# Fitting a minibinder to a Pseudomonas DUF1799 protein

A tryptophan on a strand stands out in the mostly helical binding site of this target, a DUF1799 domain-containing protein from Pseudomonas. The site also holds other aromatic residues, methionines and several acidic side chains. A 94-residue minibinder faced it with two helices, and each round tested changes to the working design, the best one found so far. Every structure and binding outcome here was predicted by computation, and none was measured.

Target sequence: MTLDDIEVEEVEVWPDAWLGFCLFESLGTQWRLGPGGPSGLDYTAIPVAADMLGIKRRKLADLFPDLRIMEHEALAVMAEAAE

Starting binder: NNESEEKLREAKRLAQRPLAMFLGVIALAKRFTGLEGVEVEVELDIYIDDDGDVEAEVTIEIDGDDDDDEDKLIRFFRRSFERMLDSVVERVNQ

This is the structural model for those sequences.
């Protein structure tokens, strides 16, 4: 039984795996706001942010499902914190 | 054995994407929950159990006082990350 953390494999996988994180983080100021706080990402900002990060259109399409997941989970966390 | 080691390597590789997504969720949530400036530490331990199956354990720590609000957020963050990892662990063990 072995305990390892994940950074041993970082060099080979990190660029592709981390593009979604970088894109999502860069959109931190691009949230639509509703009466109860953030209600969802402003999707019109996504192509601009991706372009600034050098993420090509084909790759952006591959990442979009990840952005939807992260958006959903972030909204759930913010709702839980507000109660 | 060699099969278990291969499972472990594949699980670590597949876990990179959910880990990255989860860190993005934390970074955003900190902005909107009043935890901005609070350090959140995430540790993902992936190992082979006694039966030869891959297991993943998540530890999340928030730098600060131990109070109910922080514990609640820690439990929620852990649940969210575990949900993202479930398919990776299940797939590797099949």

## Round 1: p.Thr33Leu

Thr33, on the binder's first helix, rested against target Ala81. The p.Thr33Leu variant was predicted to be better able to bind, and it became the working design. Leucine kept the Ala81 contact and may have suited that methyl group better than polar threonine did. Farther away, binder Arg13 reached target Trp14, and binder Gln16 met target Val11 and the Glu12 backbone, so the gain need not have been local.

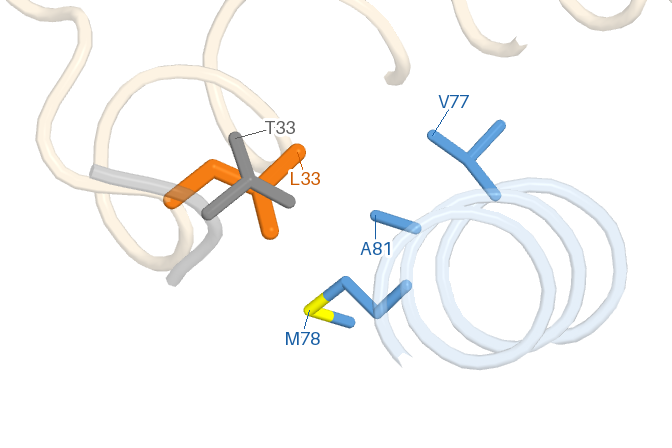
The p.Thr33Leu change, with the old side chain gray, the new one orange, and target Val77, Met78 and Ala81 blue. Throughout, dashed lines are the polar contacts of just the one model drawn; some don't hold up in repeat predictions, and the text doesn't count them.

## Round 2: p.Lys72Arg

On the binder's second helix, Lys72 hydrogen-bonded to the backbone of target Glu83. With p.Lys72Arg the binder was modelled to bind about as well, and lysine stayed. Arginine bonded to the backbone of target Glu80 instead and touched Ala81, apparently an even trade.

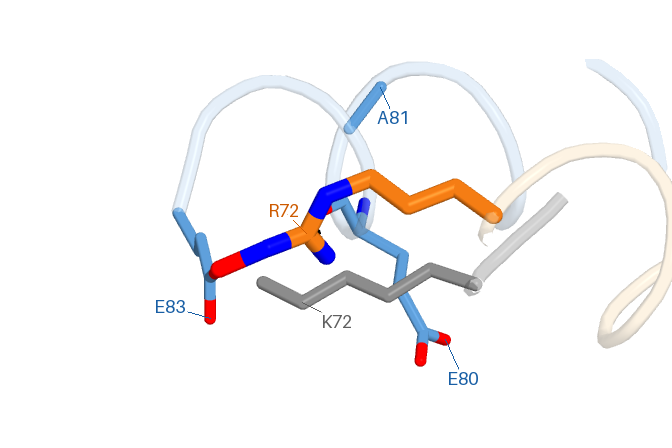
The p.Lys72Arg change beside target Glu80, Ala81 and Glu83.

## Round 3: p.Arg17Met and p.Leu28Trp

In the binder's first helix, Arg17 formed a salt bridge with target Asp66, while Leu28 lay against target Phe24, Trp31 and Ala74. Predicted binding fell sharply with p.Arg17Met and p.Leu28Trp, and both were dropped. The variant could not be placed reliably on the target. The lost charge, the bulky indole or both could have been responsible.

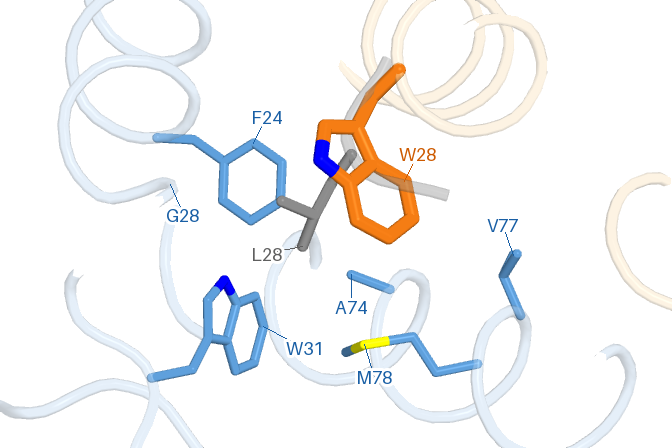
The p.Leu28Trp change among target Phe24, Trp31, Ala74 and Met78.

## Round 4: p.Leu28Val and p.Ser87Arg

Binder Leu28 touched target Phe24, Trp31 and Ala74, whereas Ser87, on the binder's second helix, had no consistent partner. Compared with the working design, the binder carrying p.Leu28Val and p.Ser87Arg showed a gain in predicted affinity, and both changes were kept.

Valine held on to target Phe24 and Trp31 but no longer reached Ala74. Binder Arg87 found no lasting contact, and those gained by Arg13 and Gln16 in round 1 disappeared. A shorter side chain may have sat more comfortably against the aromatic rings, although the arginine could also have helped through long-range attraction to this acidic target.

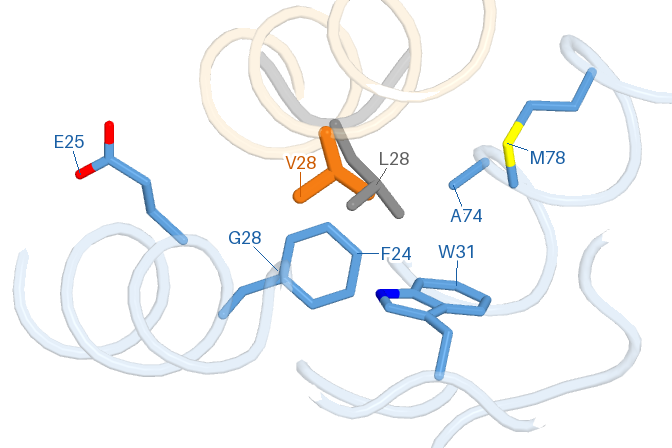
The p.Leu28Val change near target Phe24, Trp31 and Ala74.

## Round 5: p.Ala20Val

Ala20, in the binder's first helix, touched target Trp18. Relative to the working design, p.Ala20Val gave a roughly equivalent binder in the prediction and was not adopted. Valine reached target Ala17 and Phe21 as well as Trp18, and binder Gln16 bonded to the backbone of target Trp14. The binder also shifted on the target, which may have offset the extra packing.

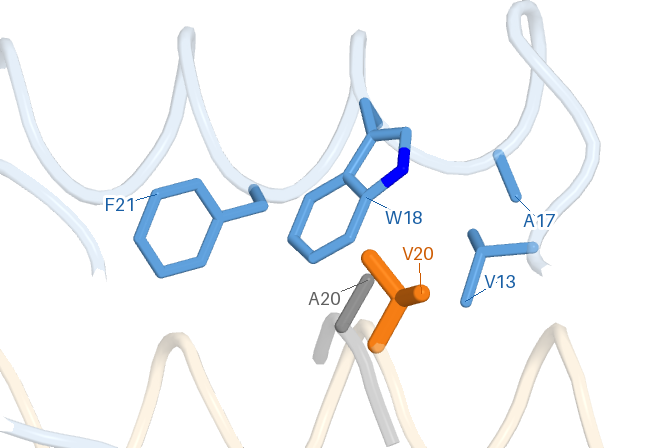
The p.Ala20Val change with target Ala17, Trp18 and Phe21.

## Round 6: p.Arg17Lys

Binder Arg17 was paired with the carboxylate of target Asp66. The p.Arg17Lys variant was expected to be about as able to bind, so arginine remained. Lysine preserved the salt bridge despite a shift in the binder's position, suggesting that either positive side chain could serve.

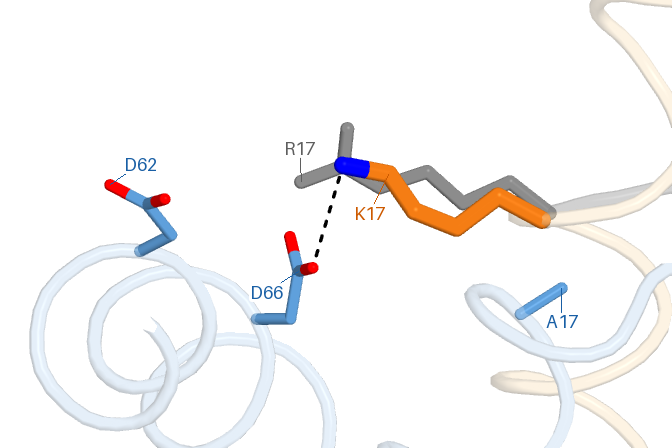
The p.Arg17Lys change near target Ala17, Asp62 and Asp66.

## Round 7: p.Arg31His

Arg31, on the binder's first helix, lay over Gly28 in a target loop. Introducing p.Arg31His made little difference to computed binding, and the change was set aside. Histidine only grazed the glycine, while binder Arg17 picked up target Ala17. Close packing on that glycine probably contributed little.

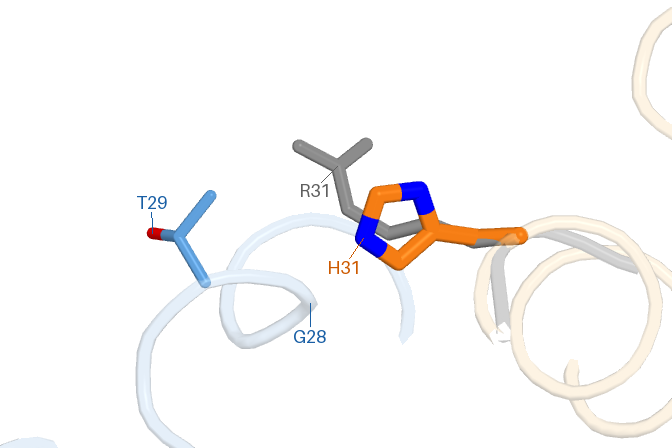
The p.Arg31His change beside target Gly28 and Thr29.

## Round 8: p.Gly24Leu

Gly24, in the binder's first helix, just brushed target Phe21 and Phe24. With p.Gly24Leu, predicted binding went down steeply, and glycine was retained. No dependable arrangement of the complex emerged. Most likely the helix passed too close to the two rings to leave room for leucine.

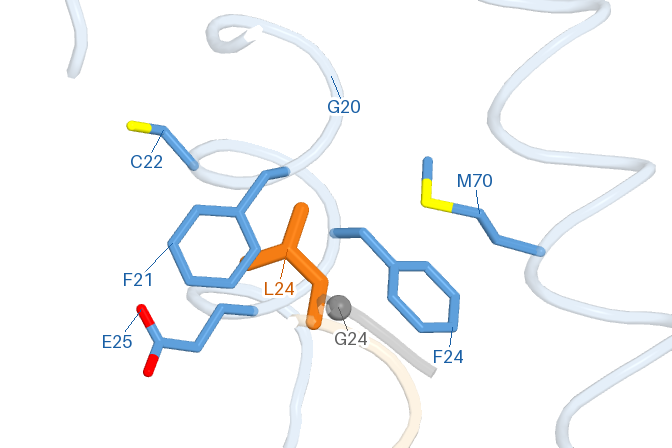
The p.Gly24Leu variant laid onto the earlier design's pose, with target Phe21, Phe24 and Met70.

## Round 9: p.Phe76Ile

Phe76, on the binder's second helix, leaned on target Glu80. Against the working design, the binder carrying p.Phe76Ile showed a large gain in modelled affinity and took its place. Isoleucine contacted target Val77 and Ala81 as well as Glu80. Its compact, branched shape probably nested against these small aliphatic residues better than a flat ring had.

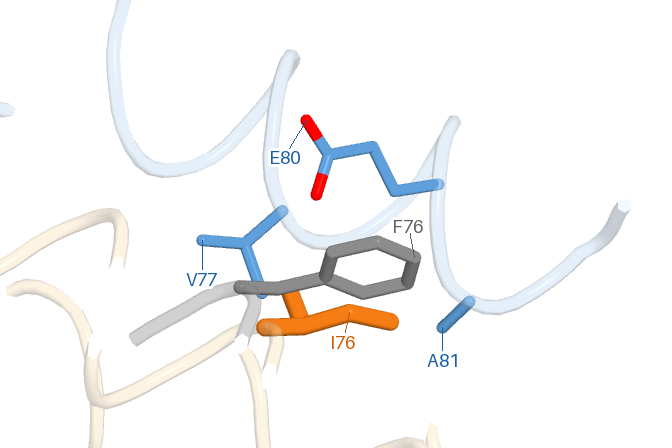
The p.Phe76Ile change against target Val77, Glu80 and Ala81.

## Round 10: p.Gly24Ala

Binder Gly24 still made only glancing contact with target Phe21 and Phe24. The p.Gly24Ala change was predicted to make a poorer binder and was discarded. The new methyl group pressed on both rings and binder Ala29 met target Val77, but binder Leu23 lost target Trp18. Alanine cost less than leucine had, as one would expect if added bulk here pushed the helix out of position.

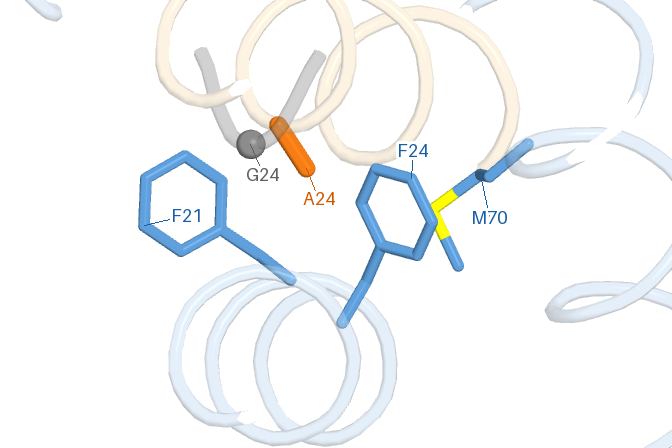
The p.Gly24Ala change facing target Phe21, Phe24 and Met70.

## Round 11: p.Arg17Ser and p.Val25Lys

Along the binder's first helix, Arg17 bridged to target Asp66, and Val25 sat among target Met70, Glu73 and Ala74. Together, p.Arg17Ser and p.Val25Lys were predicted to leave the binder far less able to bind, and neither was kept. There was no trustworthy complex to inspect. Burying a lysine in a largely nonpolar spot could have been costly even with Glu73 nearby, but that effect could not be separated from losing the salt bridge.

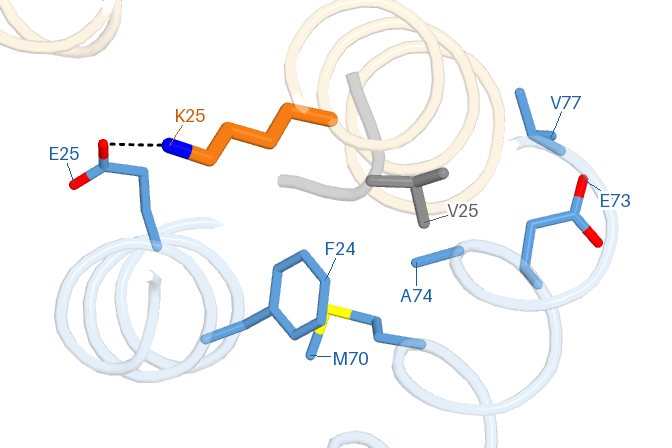
The p.Val25Lys change among target Met70, Glu73 and Ala74.

## Round 12: p.Val28Leu and p.Phe32Tyr

Binder Val28 touched target Phe24 and Trp31, and Phe32, a turn along the same binder helix, touched target Trp31, Pro38 and Met78. With p.Val28Leu and p.Phe32Tyr the design was computed to bind worse, and the pair was rejected.

Leucine kept valine's partners. Tyrosine retained target Pro38 and Met78 and hydrogen-bonded to the Gly28 backbone, but lost Trp31. Binder Met84 and Arg87 gained target Met70 and Ile69, respectively. Either the lost aromatic contact or the longer side chain at position 28 may have outweighed these additions.

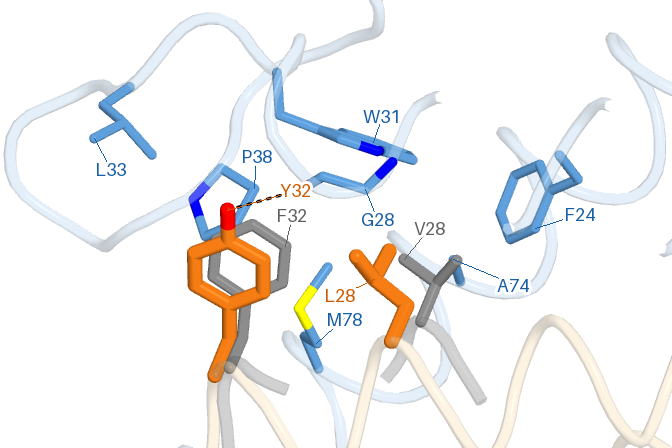
The p.Val28Leu and p.Phe32Tyr changes with target Phe24, Gly28, Trp31, Pro38 and Met78.

## Round 13: p.Ala20Ile and p.Met21Leu

Binder Ala20 contacted target Trp18, and its neighbour Met21 lay across target Asp66, Ile69 and Met70. Predicted binding went up with p.Ala20Ile and p.Met21Leu, and both were carried forward.

Isoleucine added target Ala17, while leucine kept methionine's partners. Binder Arg13 and Arg17 engaged target Trp14, and binder Arg83 gained a salt bridge to target Glu80, though binder Leu23 and Leu33 lost target Trp18 and Ala81, respectively. Better hydrophobic fit was a plausible cause, but neither change could be credited alone, and valine at position 20 had added contacts without benefit.

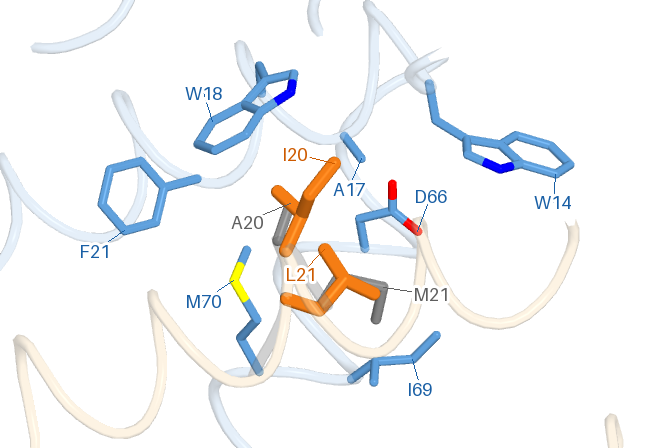
The p.Ala20Ile and p.Met21Leu changes with target Ala17, Trp18, Asp66, Ile69 and Met70.

## Round 14: p.Arg17Met and p.Phe32Asp

Binder Arg17 now touched target Trp14 as well as pairing with Asp66, and binder Phe32 lay against target Trp31, Pro38 and Met78. Compared with the working design, the variant carrying p.Arg17Met and p.Phe32Asp showed a large loss of predicted affinity and was dropped. Its position on the target was uncertain. Removing a salt bridge and putting a carboxylate against a hydrophobic patch could each have done harm.

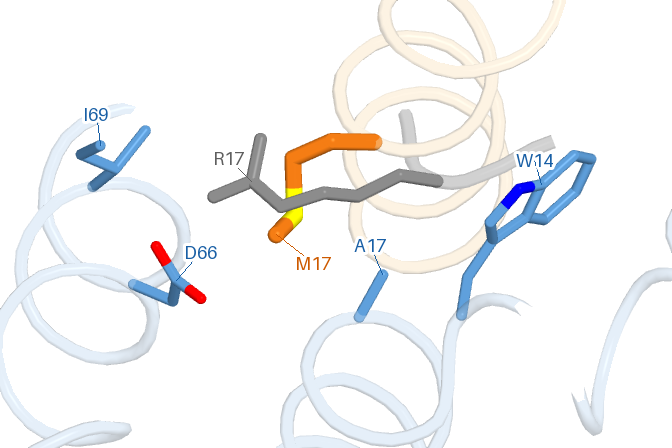
The p.Arg17Met change near target Trp14, Asp66 and Ile69.

## Round 15: p.Arg17Lys

Binder Arg17 had the target Trp14 contact that it lacked in round 6, alongside its bridge to Asp66. In this setting p.Arg17Lys again gave a roughly equivalent binder in the prediction, and arginine stayed. Lysine kept the salt bridge and lost the tryptophan, suggesting that charge mattered more than that packing.

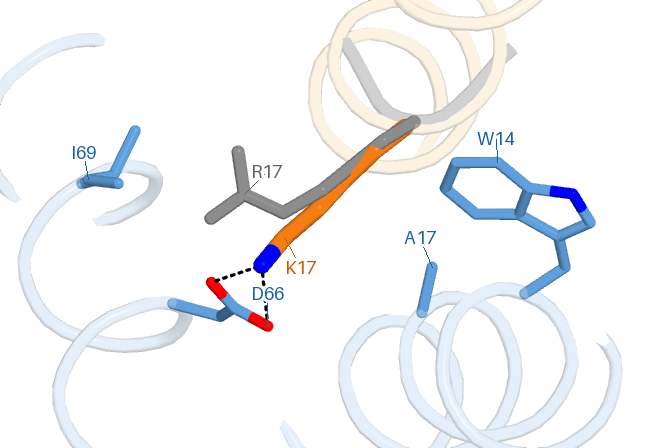
The p.Arg17Lys change with target Trp14 and Asp66.

## Round 16: p.Val28Phe

Binder Val28 was seated against target Phe24 and Trp31. The p.Val28Phe variant was predicted to be much less able to bind, so valine remained. The ring kept both partners and extended to target Ala74 and Met78, and new salt bridges formed elsewhere. However, binder Phe32 came off target Trp31, binder Arg31 off target Gly28, and binder Arg17 off target Trp14. The ring seems to have acted as a wedge, gaining contacts at its neighbours' expense.

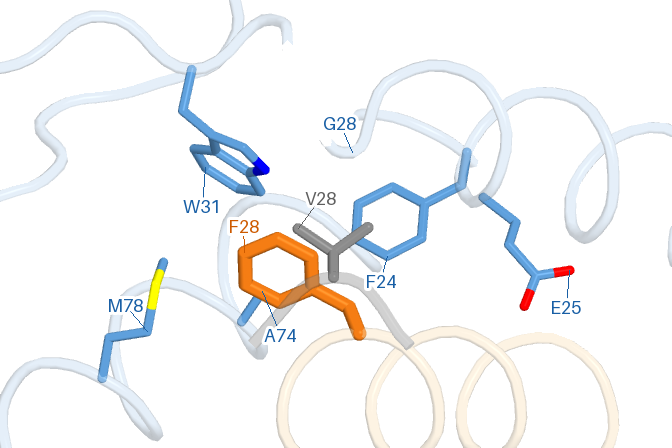
The p.Val28Phe change among target Phe24, Trp31, Ala74 and Met78.

## Round 17: p.Arg83Leu

From the binder's second helix, Arg83 formed salt bridges with target Glu73 and Glu80. With p.Arg83Leu the design was modelled to bind worse, and arginine was retained. Leucine found no stable partner, and binder Ser80 stopped packing against target Glu73, although binder Leu33 regained target Ala81. Losing the charge between the two glutamates was the likeliest cause.

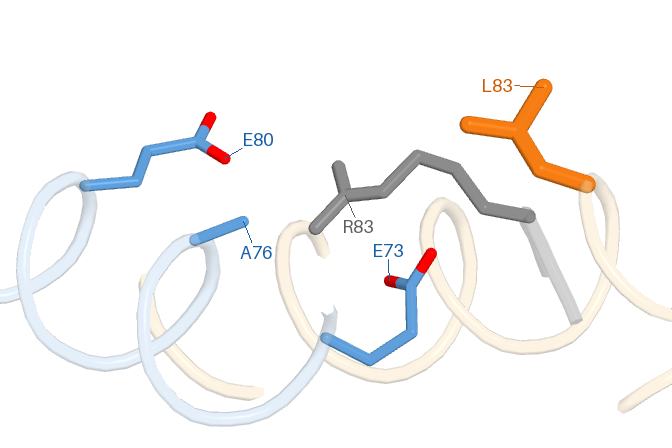
The p.Arg83Leu change opposite target Glu73, Ala76 and Glu80.

## The final design

The best design was the one from round 13, carrying p.Ala20Ile, p.Met21Leu, p.Leu28Val, p.Thr33Leu, p.Phe76Ile and p.Ser87Arg. It was predicted to bind far better than the starting binder, and its interface was modelled with confidence.

Final binder: NNESEEKLREAKRLAQRPLILFLGVIAVAKRFLGLEGVEVEVELDIYIDDDGDVEAEVTIEIDGDDDDDEDKLIRIFRRSFERMLDRVVERVNQ

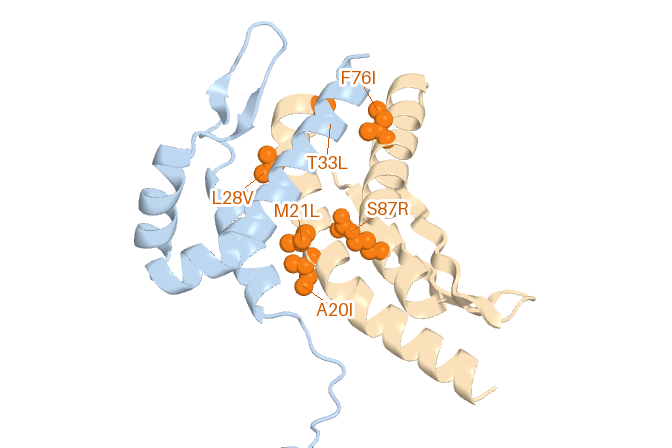
The whole final complex, with the target pale blue, the binder pale orange and the side chains that differ from the start as orange spheres.

## What this target wants from a binder

On the binder's first helix, the predictions favored a hydrophobic face with closely limited side-chain size. Glycine did best at position 24, opposite target Phe21 and Phe24, where even alanine was unfavorable. Valine suited position 28 beside target Trp31, where phenylalanine did much worse. Binder Ile20, Leu21, Val25 and Phe32 extended this face, though the evidence for each came from paired changes, and leucine was preferred to threonine at position 33. On the second helix, the clearest preference was for isoleucine over phenylalanine at position 76, against target Val77, Glu80 and Ala81.

Around this core, the predictions favored positive charges facing the target's acids: arginine or lysine at binder position 17 for Asp66, and arginine at position 83 for Glu73 and Glu80. They argued against bulk at binder positions 24 and 28 and against removing the charge at 83. Charges at 25 or 32 and a neutral residue at 17 also looked risky, but were never tested alone. Extra contacts were a poor guide to predicted affinity, especially when they came at the cost of a neighbour's packing.